User: What chemical problem does this site on DivIVA from Mycolicibacterium gilvum pose?

Model: It mixes greasy side chains with charges of both signs, across helices and loops. A binder has to cover the nonpolar surface without stranding polar groups away from water. All structures and binding effects here are computed predictions, not experimental findings.

User: Here is the target: MSDGAVTAEYLRNFVFDKPSFGKRGYNEKAVADFVALCARRLDGRGHLTAADVRNVRFNKPPLGRRGYDDAQVDQLLTEIATAIDKLDA

And the starting 91-residue minibinder: NAAKAAAEAAAMAKFKKMSKKQLVKEMKKSIKQYKKLLKKLPPKKRKILEKMHSIEDMEDLLKKFEKSSGSVDKLKVIEELLALMEVKALQ

Predicted structure:
Amino acid sequence: MSDGAVTAEYLRNFVFDKPSFGKRGYNEKAVADFVALCARRLDGRGHLTAADVRNVRFNKPPLGRRGYDDAQVDQLLTEIATAIDKLDA
Amino acid sequence: NAAKAAAEAAAMAKFKKMSKKQLVKEMKKSIKQYKKLLKKLPPKKRKILEKMHSIEDMEDLLKKFEKSSGSVDKLKVIEELLALMEVKALQ
């Protein structure tokens, strides 16, 4: 990602990795739902704040699901929070 | 405009402080008001709004929120409440 190019379109097309073998990451639906709220905000709609992004927590996936990689999701959230800060600056 | 933005920010802060029970009650009230609004609209406009703000999706969200207290579901409910306030204000 170069120079803060986190946009709504980037988020809509984002492909989440599965966590490392033997690990359970974040609940897939919860992550997808939240990232959709972030995309809405980056389109200039909605009311989500950078603080909301920094404070969000995700449950483990249901039994039988591996979820999305927690480190990858955490990094994406940091980039999203930074992008929202720029909108609010 | 600044007055609209301030009202939305105040509503957001208010909704964030509400309990799960209070948010469920507020969401049910807002859906009921939205259904009433839709009945007053010309069919073409009603169809457009129903596509943008699906009653079925909102009711499904409410059912899921009633069963859980996940922070993402709470934020989704709050965002829907704010969206419905905007629809009402435009009428």

Each round makes swaps in the binder's parent sequence, the best design so far. Lys16, in helix 1, forms a salt bridge with target Asp52. Should I expect Lys16 to Ser to boost binding?

Model: No, expect a steep decline, with no reliable pose predicted. Serine is short and uncharged, so losing the salt bridge is the likely cause.

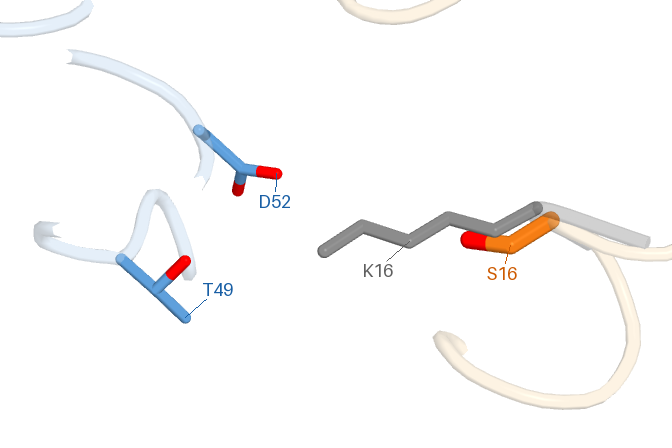
Lys16 to Ser, overlaid on the parent's pose near target Thr49 and Asp52, with the old side chain gray, the new one orange and target residues blue. These views use one predicted model apiece and draw its polar contacts as dashes; a bond that most other predictions lack is treated as absent in the text.

User: In helix 5, Val72 rests against target Asp33, Phe34 and Phe58, and Leu82 against target His47. Do Val72 to Leu and Leu82 to Ala together hold the target more firmly?

Model: No, less firmly, the prediction says, and the pose is uncertain. Leucine may crowd the phenylalanines, or alanine may leave the histidine uncovered.

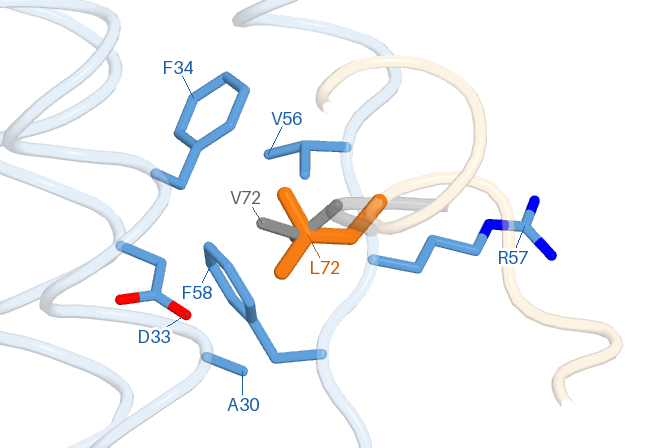
Val72 to Leu beside target Asp33, Phe34 and Phe58.

User: Glu80, in helix 5, only grazes target Arg40. Is Glu80 to Ala a downgrade?

Model: Yes, a large predicted downgrade, with no dependable pose. So faint a contact hardly explains it, though negative charge near the arginine may matter.

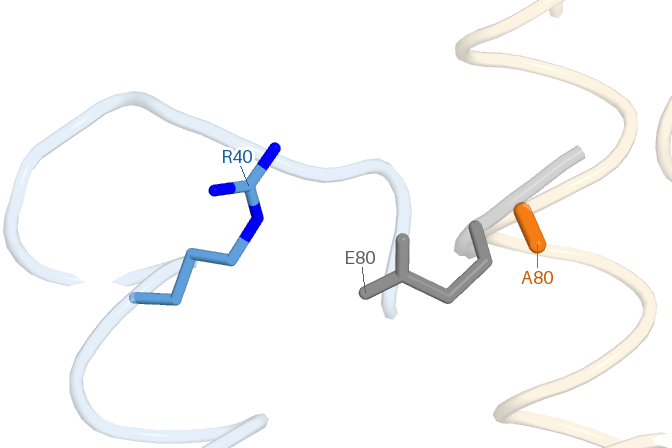
Glu80 to Ala near target Arg40.

User: Neighboring Glu79 lies against target Leu37 and Gly46 and hydrogen-bonds to the backbone of target His47 and Leu48. How does Glu79 to Lys alter the interaction?

Model: It is greatly diminished in the model, leaving no clear pose. Lysine cannot accept hydrogen bonds from backbone amides, and target Arg40 probably repels it.

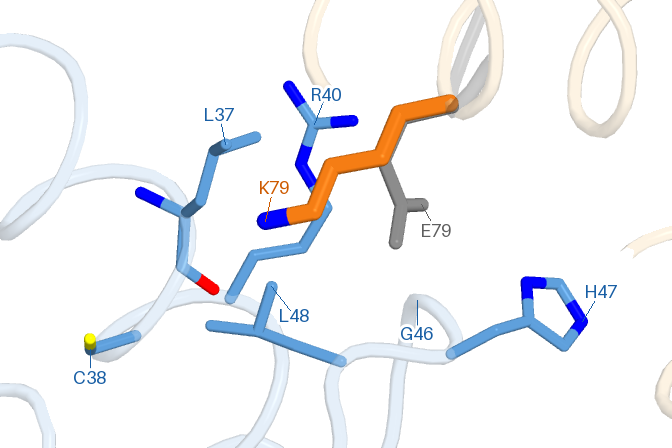
Glu79 to Lys, overlaid on the parent's pose near target Arg40, His47 and Leu48.

User: Take Lys16 to Leu, at the bridge to target Asp52, with Leu82 to Tyr, against target His47. Gain, loss or wash?

Model: A heavy predicted loss, with no trustworthy pose. Like serine, leucine cannot pair with aspartate, which may suffice, though the bulky tyrosine could contribute.

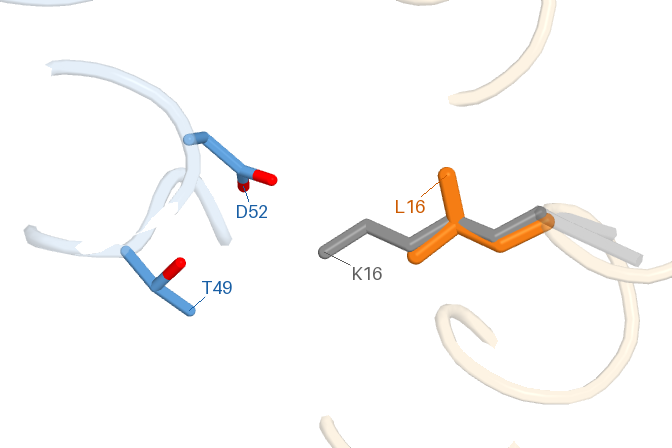
Lys16 to Leu, overlaid on the parent's pose near target Thr49 and Asp52.

User: Leu75, in helix 5, sits against target Phe34. Is binding increased, decreased or unchanged by Leu75 to Trp?

Model: Sharply decreased, by prediction, and the binder cannot be placed with confidence. Tryptophan is still greasy but probably too large for the space.

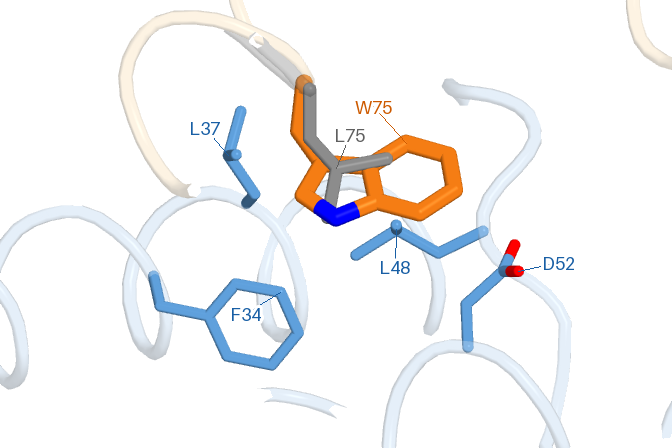
Leu75 to Trp among target Phe34, Leu37, Leu48 and Asp52.

User: Val72 meets the target's phenylalanines, and Glu79 its loop backbone. Should I expect a boost from Val72 to Trp with Glu79 to Trp?

Model: No, expect a major decline and no settled pose. Bulk at 72 or lost hydrogen bonds at 79 could each be responsible.

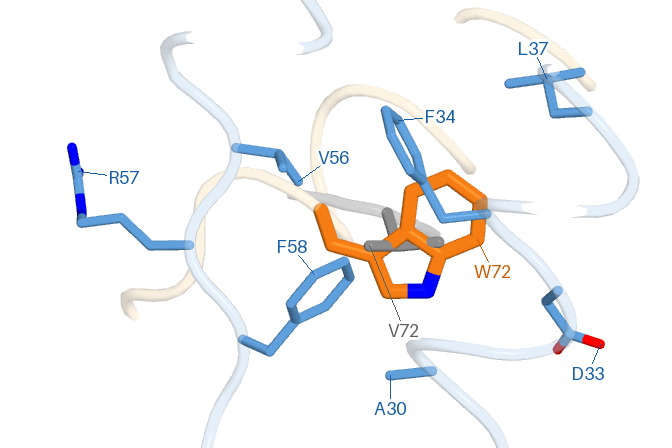
Val72 to Trp near target Asp33, Phe34 and Phe58.

User: Met12, in helix 1, touches target His47, while Leu75 covers target Phe34. Do Met12 to Gln and Leu75 to Asn give a firmer hold?

Model: No, the predicted hold is much weaker, with no convincing pose. Both swaps turn nonpolar contacts into polar amides, which are costly to bury, but their shares can't be separated.

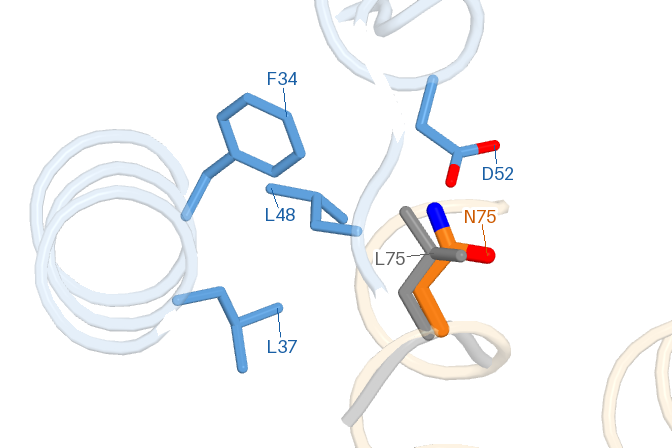
Leu75 to Asn, overlaid on the parent's pose near target Phe34, Leu37 and Leu48.

User: Is Leu82 to Val, on its own at the contact with target His47, a downgrade?

Model: No, it is predicted to be a lateral move, so the parent sequence stays. Valine still reaches the histidine, suggesting that a slightly smaller nonpolar group suffices. Binder Ser71 gains a hydrogen bond to target Arg57's backbone, and binder Glu86 one to target His47, without net benefit.

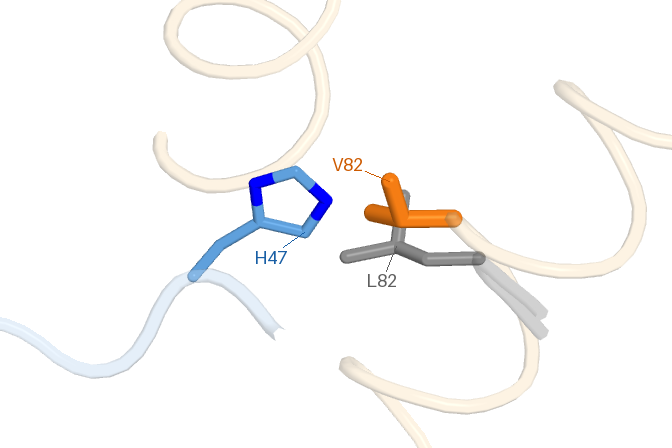
Leu82 to Val beside target His47.

User: Lys76, in helix 5, lies along target Asp33 and Leu37, forming a salt bridge with the aspartate but sitting near target Lys29. How does Lys76 to Met alter the interaction?

Model: It is enhanced in the model, and Met76 enters the parent sequence. Methionine keeps both packing contacts. Shedding the repulsion from target Lys29 and offering a greasier surface apparently outweigh the lost bridge.

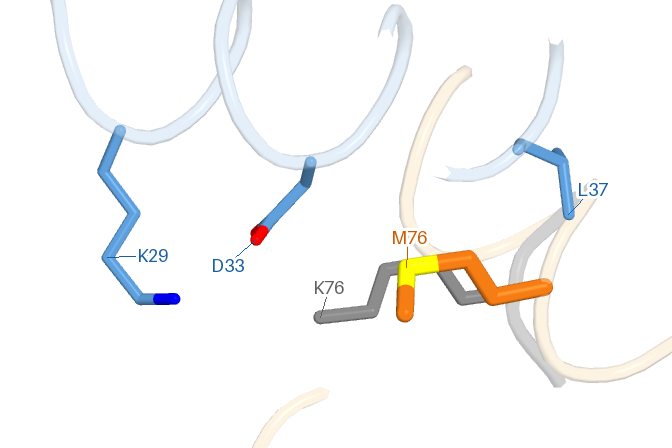
Lys76 to Met near target Lys29, Asp33 and Leu37.

User: Glu8, in helix 1, leans on target His47. Glu79 now touches target Leu37, Gly46 and His47, hydrogen-bonding to that histidine and the loop backbone. Glu8 to Leu with Glu79 to Asp: gain, loss or wash?

Model: A large predicted gain, and both are carried forward. Leu8 also rests on the histidine, and binder Met12 picks up target Thr49. Asp79 keeps target Leu37, Gly46 and the His47 backbone bond, gives up its other hydrogen bonds, and forms a salt bridge with target Arg40. The shorter acid may be better placed, or leucine may cover the histidine better; neither swap is tested alone.

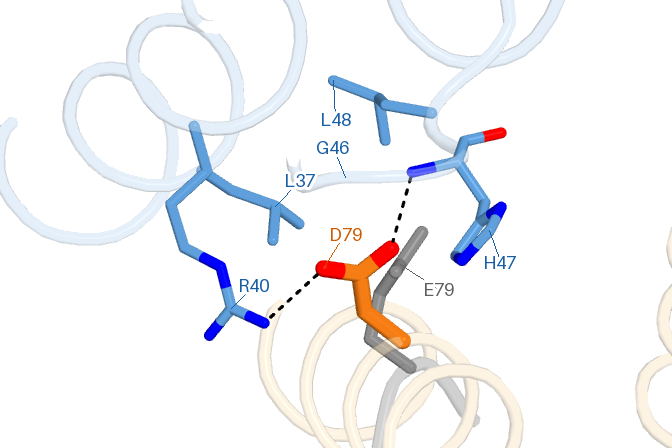
Glu79 to Asp near target Leu37, Arg40, Gly46 and His47.

User: Binder Met52, in helix 3, makes no lasting target contact, and Ser71, in helix 5, just brushes target Val56 and Arg57. How would you classify Met52 to Asp with Ser71 to Asp?

Model: Predicted binding is increased, and both join the parent sequence. Asp71 forms a salt bridge with target Arg57 and hydrogen-bonds to its backbone. Binder Val72 gains target Ala30, while Met76 loses target Leu37. The binder's new Asp52 has no steady partner, so Asp71 seems the likelier contributor, though that is unproven.

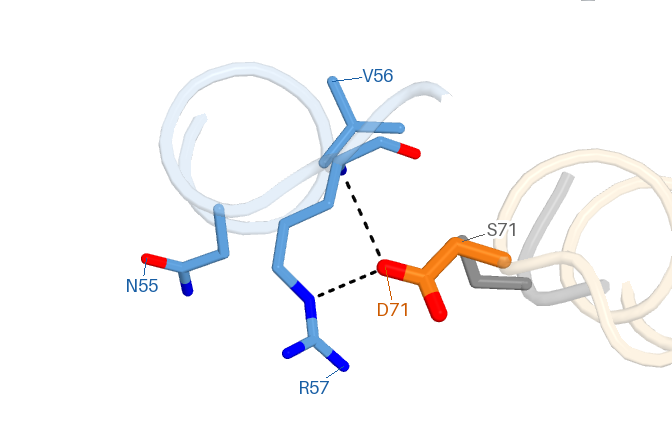
Ser71 to Asp near target Asn55, Val56 and Arg57.

User: Leu90, at the end of helix 5, has no regular contact with the target. Should I expect Leu90 to Gln to boost binding?

Model: No, expect essentially no change, and the swap is not kept. Glutamine also stays clear, so polarity here probably matters little.

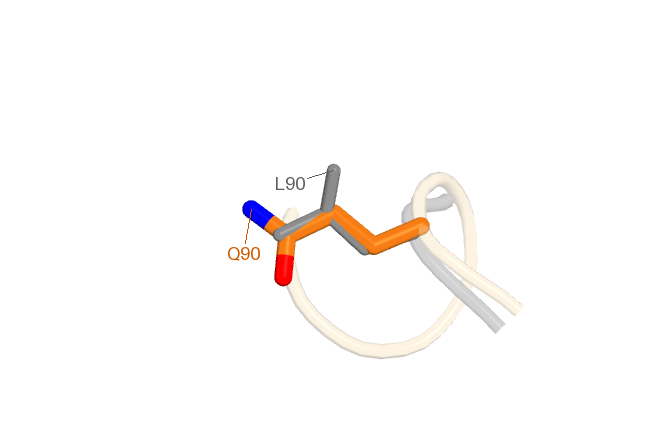
Leu90 to Gln, with no target residue close enough to draw.

User: Asp71 holds target Arg57, and Asp79 holds target Arg40 and the His47 backbone. Do Asp71 to Glu and Asp79 to Ala bind the target more firmly?

Model: No, far less firmly in the prediction. Glu71 finds no stable contact despite keeping the charge, which suggests that length matters. Ala79 only skims target Leu37 and Arg40. Binder Leu75 also loses a contact with target Asp52, and Glu86 its bond to target His47. With both acidic anchors gone, neither swap takes sole blame.

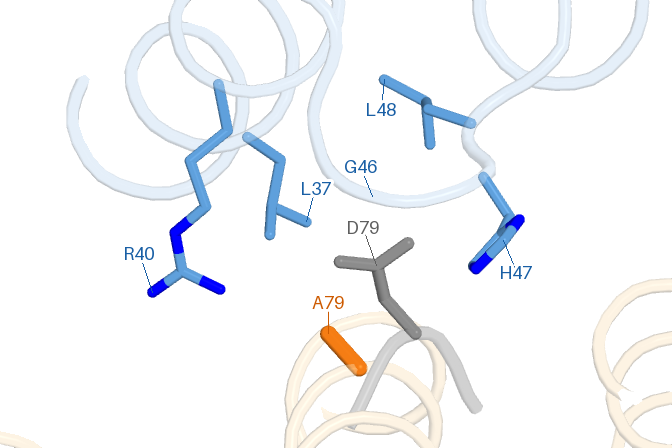
Asp79 to Ala near target Leu37, Arg40 and His47.

User: At those same arginine-bound positions, is Asp71 to Tyr with Asp79 to His a downgrade?

Model: Yes, a severe one by prediction. Tyr71 settles against target Asn55 and Val56, and His79 against target Leu37, His47 and Leu48, while binder Val72 loses target Ala30 and Asp33. Ring packing apparently cannot replace the salt bridges and backbone hydrogen bonds.

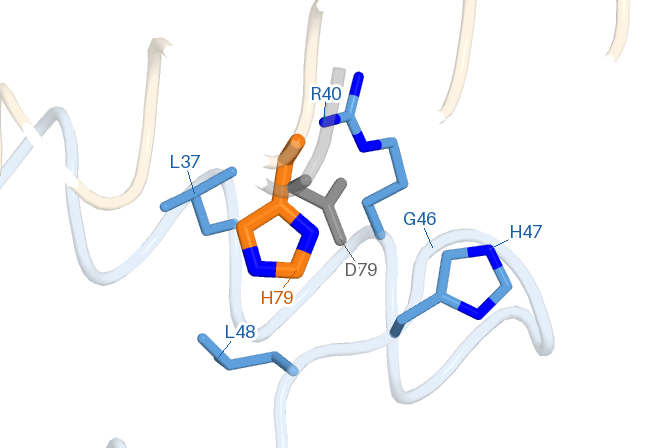
Asp79 to His near target Leu37, Arg40, His47 and Leu48.

User: Neither Ser19, in a loop, nor Glu66, in helix 4, touches the target consistently. How do Ser19 to Thr and Glu66 to Lys alter the interaction?

Model: They leave the modelled interaction about the same, and neither is kept. Both stay off the target, which presumably makes even a charge reversal tolerable.

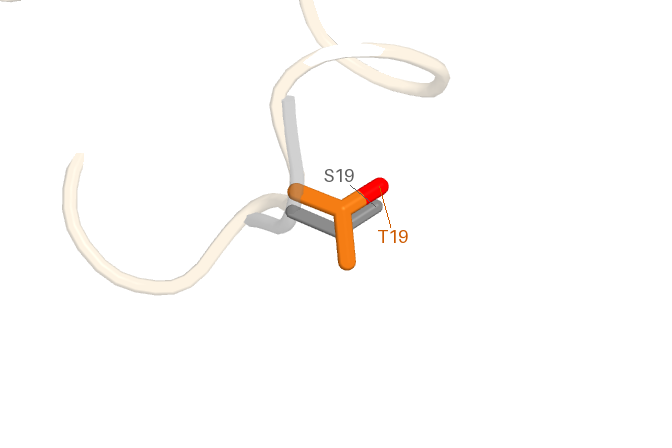
Ser19 to Thr, with no target residue within drawing range.

User: In helix 4, Asp60 has no steady target partner, while Lys64 bridges to target Asp33 close to target Lys29. Asp60 to Lys with Lys64 to Arg: gain, loss or wash?

Model: A predicted wash, so the parent sequence stands. Lys60 makes no lasting contact, and Arg64 reproduces both the attraction and the repulsion, probably leaving their balance intact.

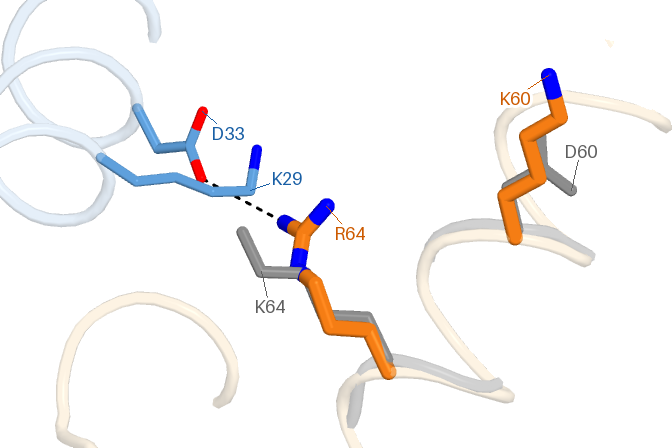
Lys64 to Arg and Asp60 to Lys, with target Lys29 and Asp33.

User: Which design is best overall?

Model: The one carrying Glu8 to Leu, Met52 to Asp, Ser71 to Asp, Lys76 to Met and Glu79 to Asp. It is predicted to bind far better than the start, with a confidently modelled interface.

Its sequence is: NAAKAAALAAAMAKFKKMSKKQLVKEMKKSIKQYKKLLKKLPPKKRKILEKDHSIEDMEDLLKKFEKSSGDVDKLMVIDELLALMEVKALQ

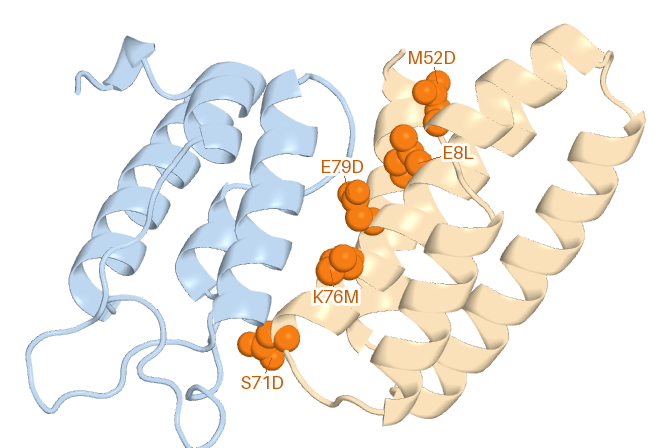
The whole final complex, with the target pale blue, the binder pale orange and side chains that differ from the start as orange spheres.

User: What does this target want from a binder?

Model: The predictions favor a helix 5 with a nonpolar center flanked by acids. Binder Val72 and Leu75 cover target Phe34, with Val72 also reaching Phe58, and Met76 suits the spot near target Lys29 better than lysine. Short aspartates at binder 71 and 79 each engage a target arginine, Arg57 and Arg40 respectively, along with loop backbone. Binder Glu80 ends up bridging to target Arg40 too.

From helix 1, the predictions favor Lys16 opposite target Asp52. Binder Met12, Leu82 and Glu86 surround target His47, and valine also serves at 82. Leu8 arrives with a large predicted gain but is not among the final steady contacts. Binder 64 appears to take lysine or arginine opposite target Asp33.

They argue against removing the charge at binder 16 or 80, or putting lysine at 79 or tryptophan at 75. Less certainly, because those swaps come in pairs, avoid enlarging 72, making 12 and 75 polar, or replacing the aspartates at 71 and 79.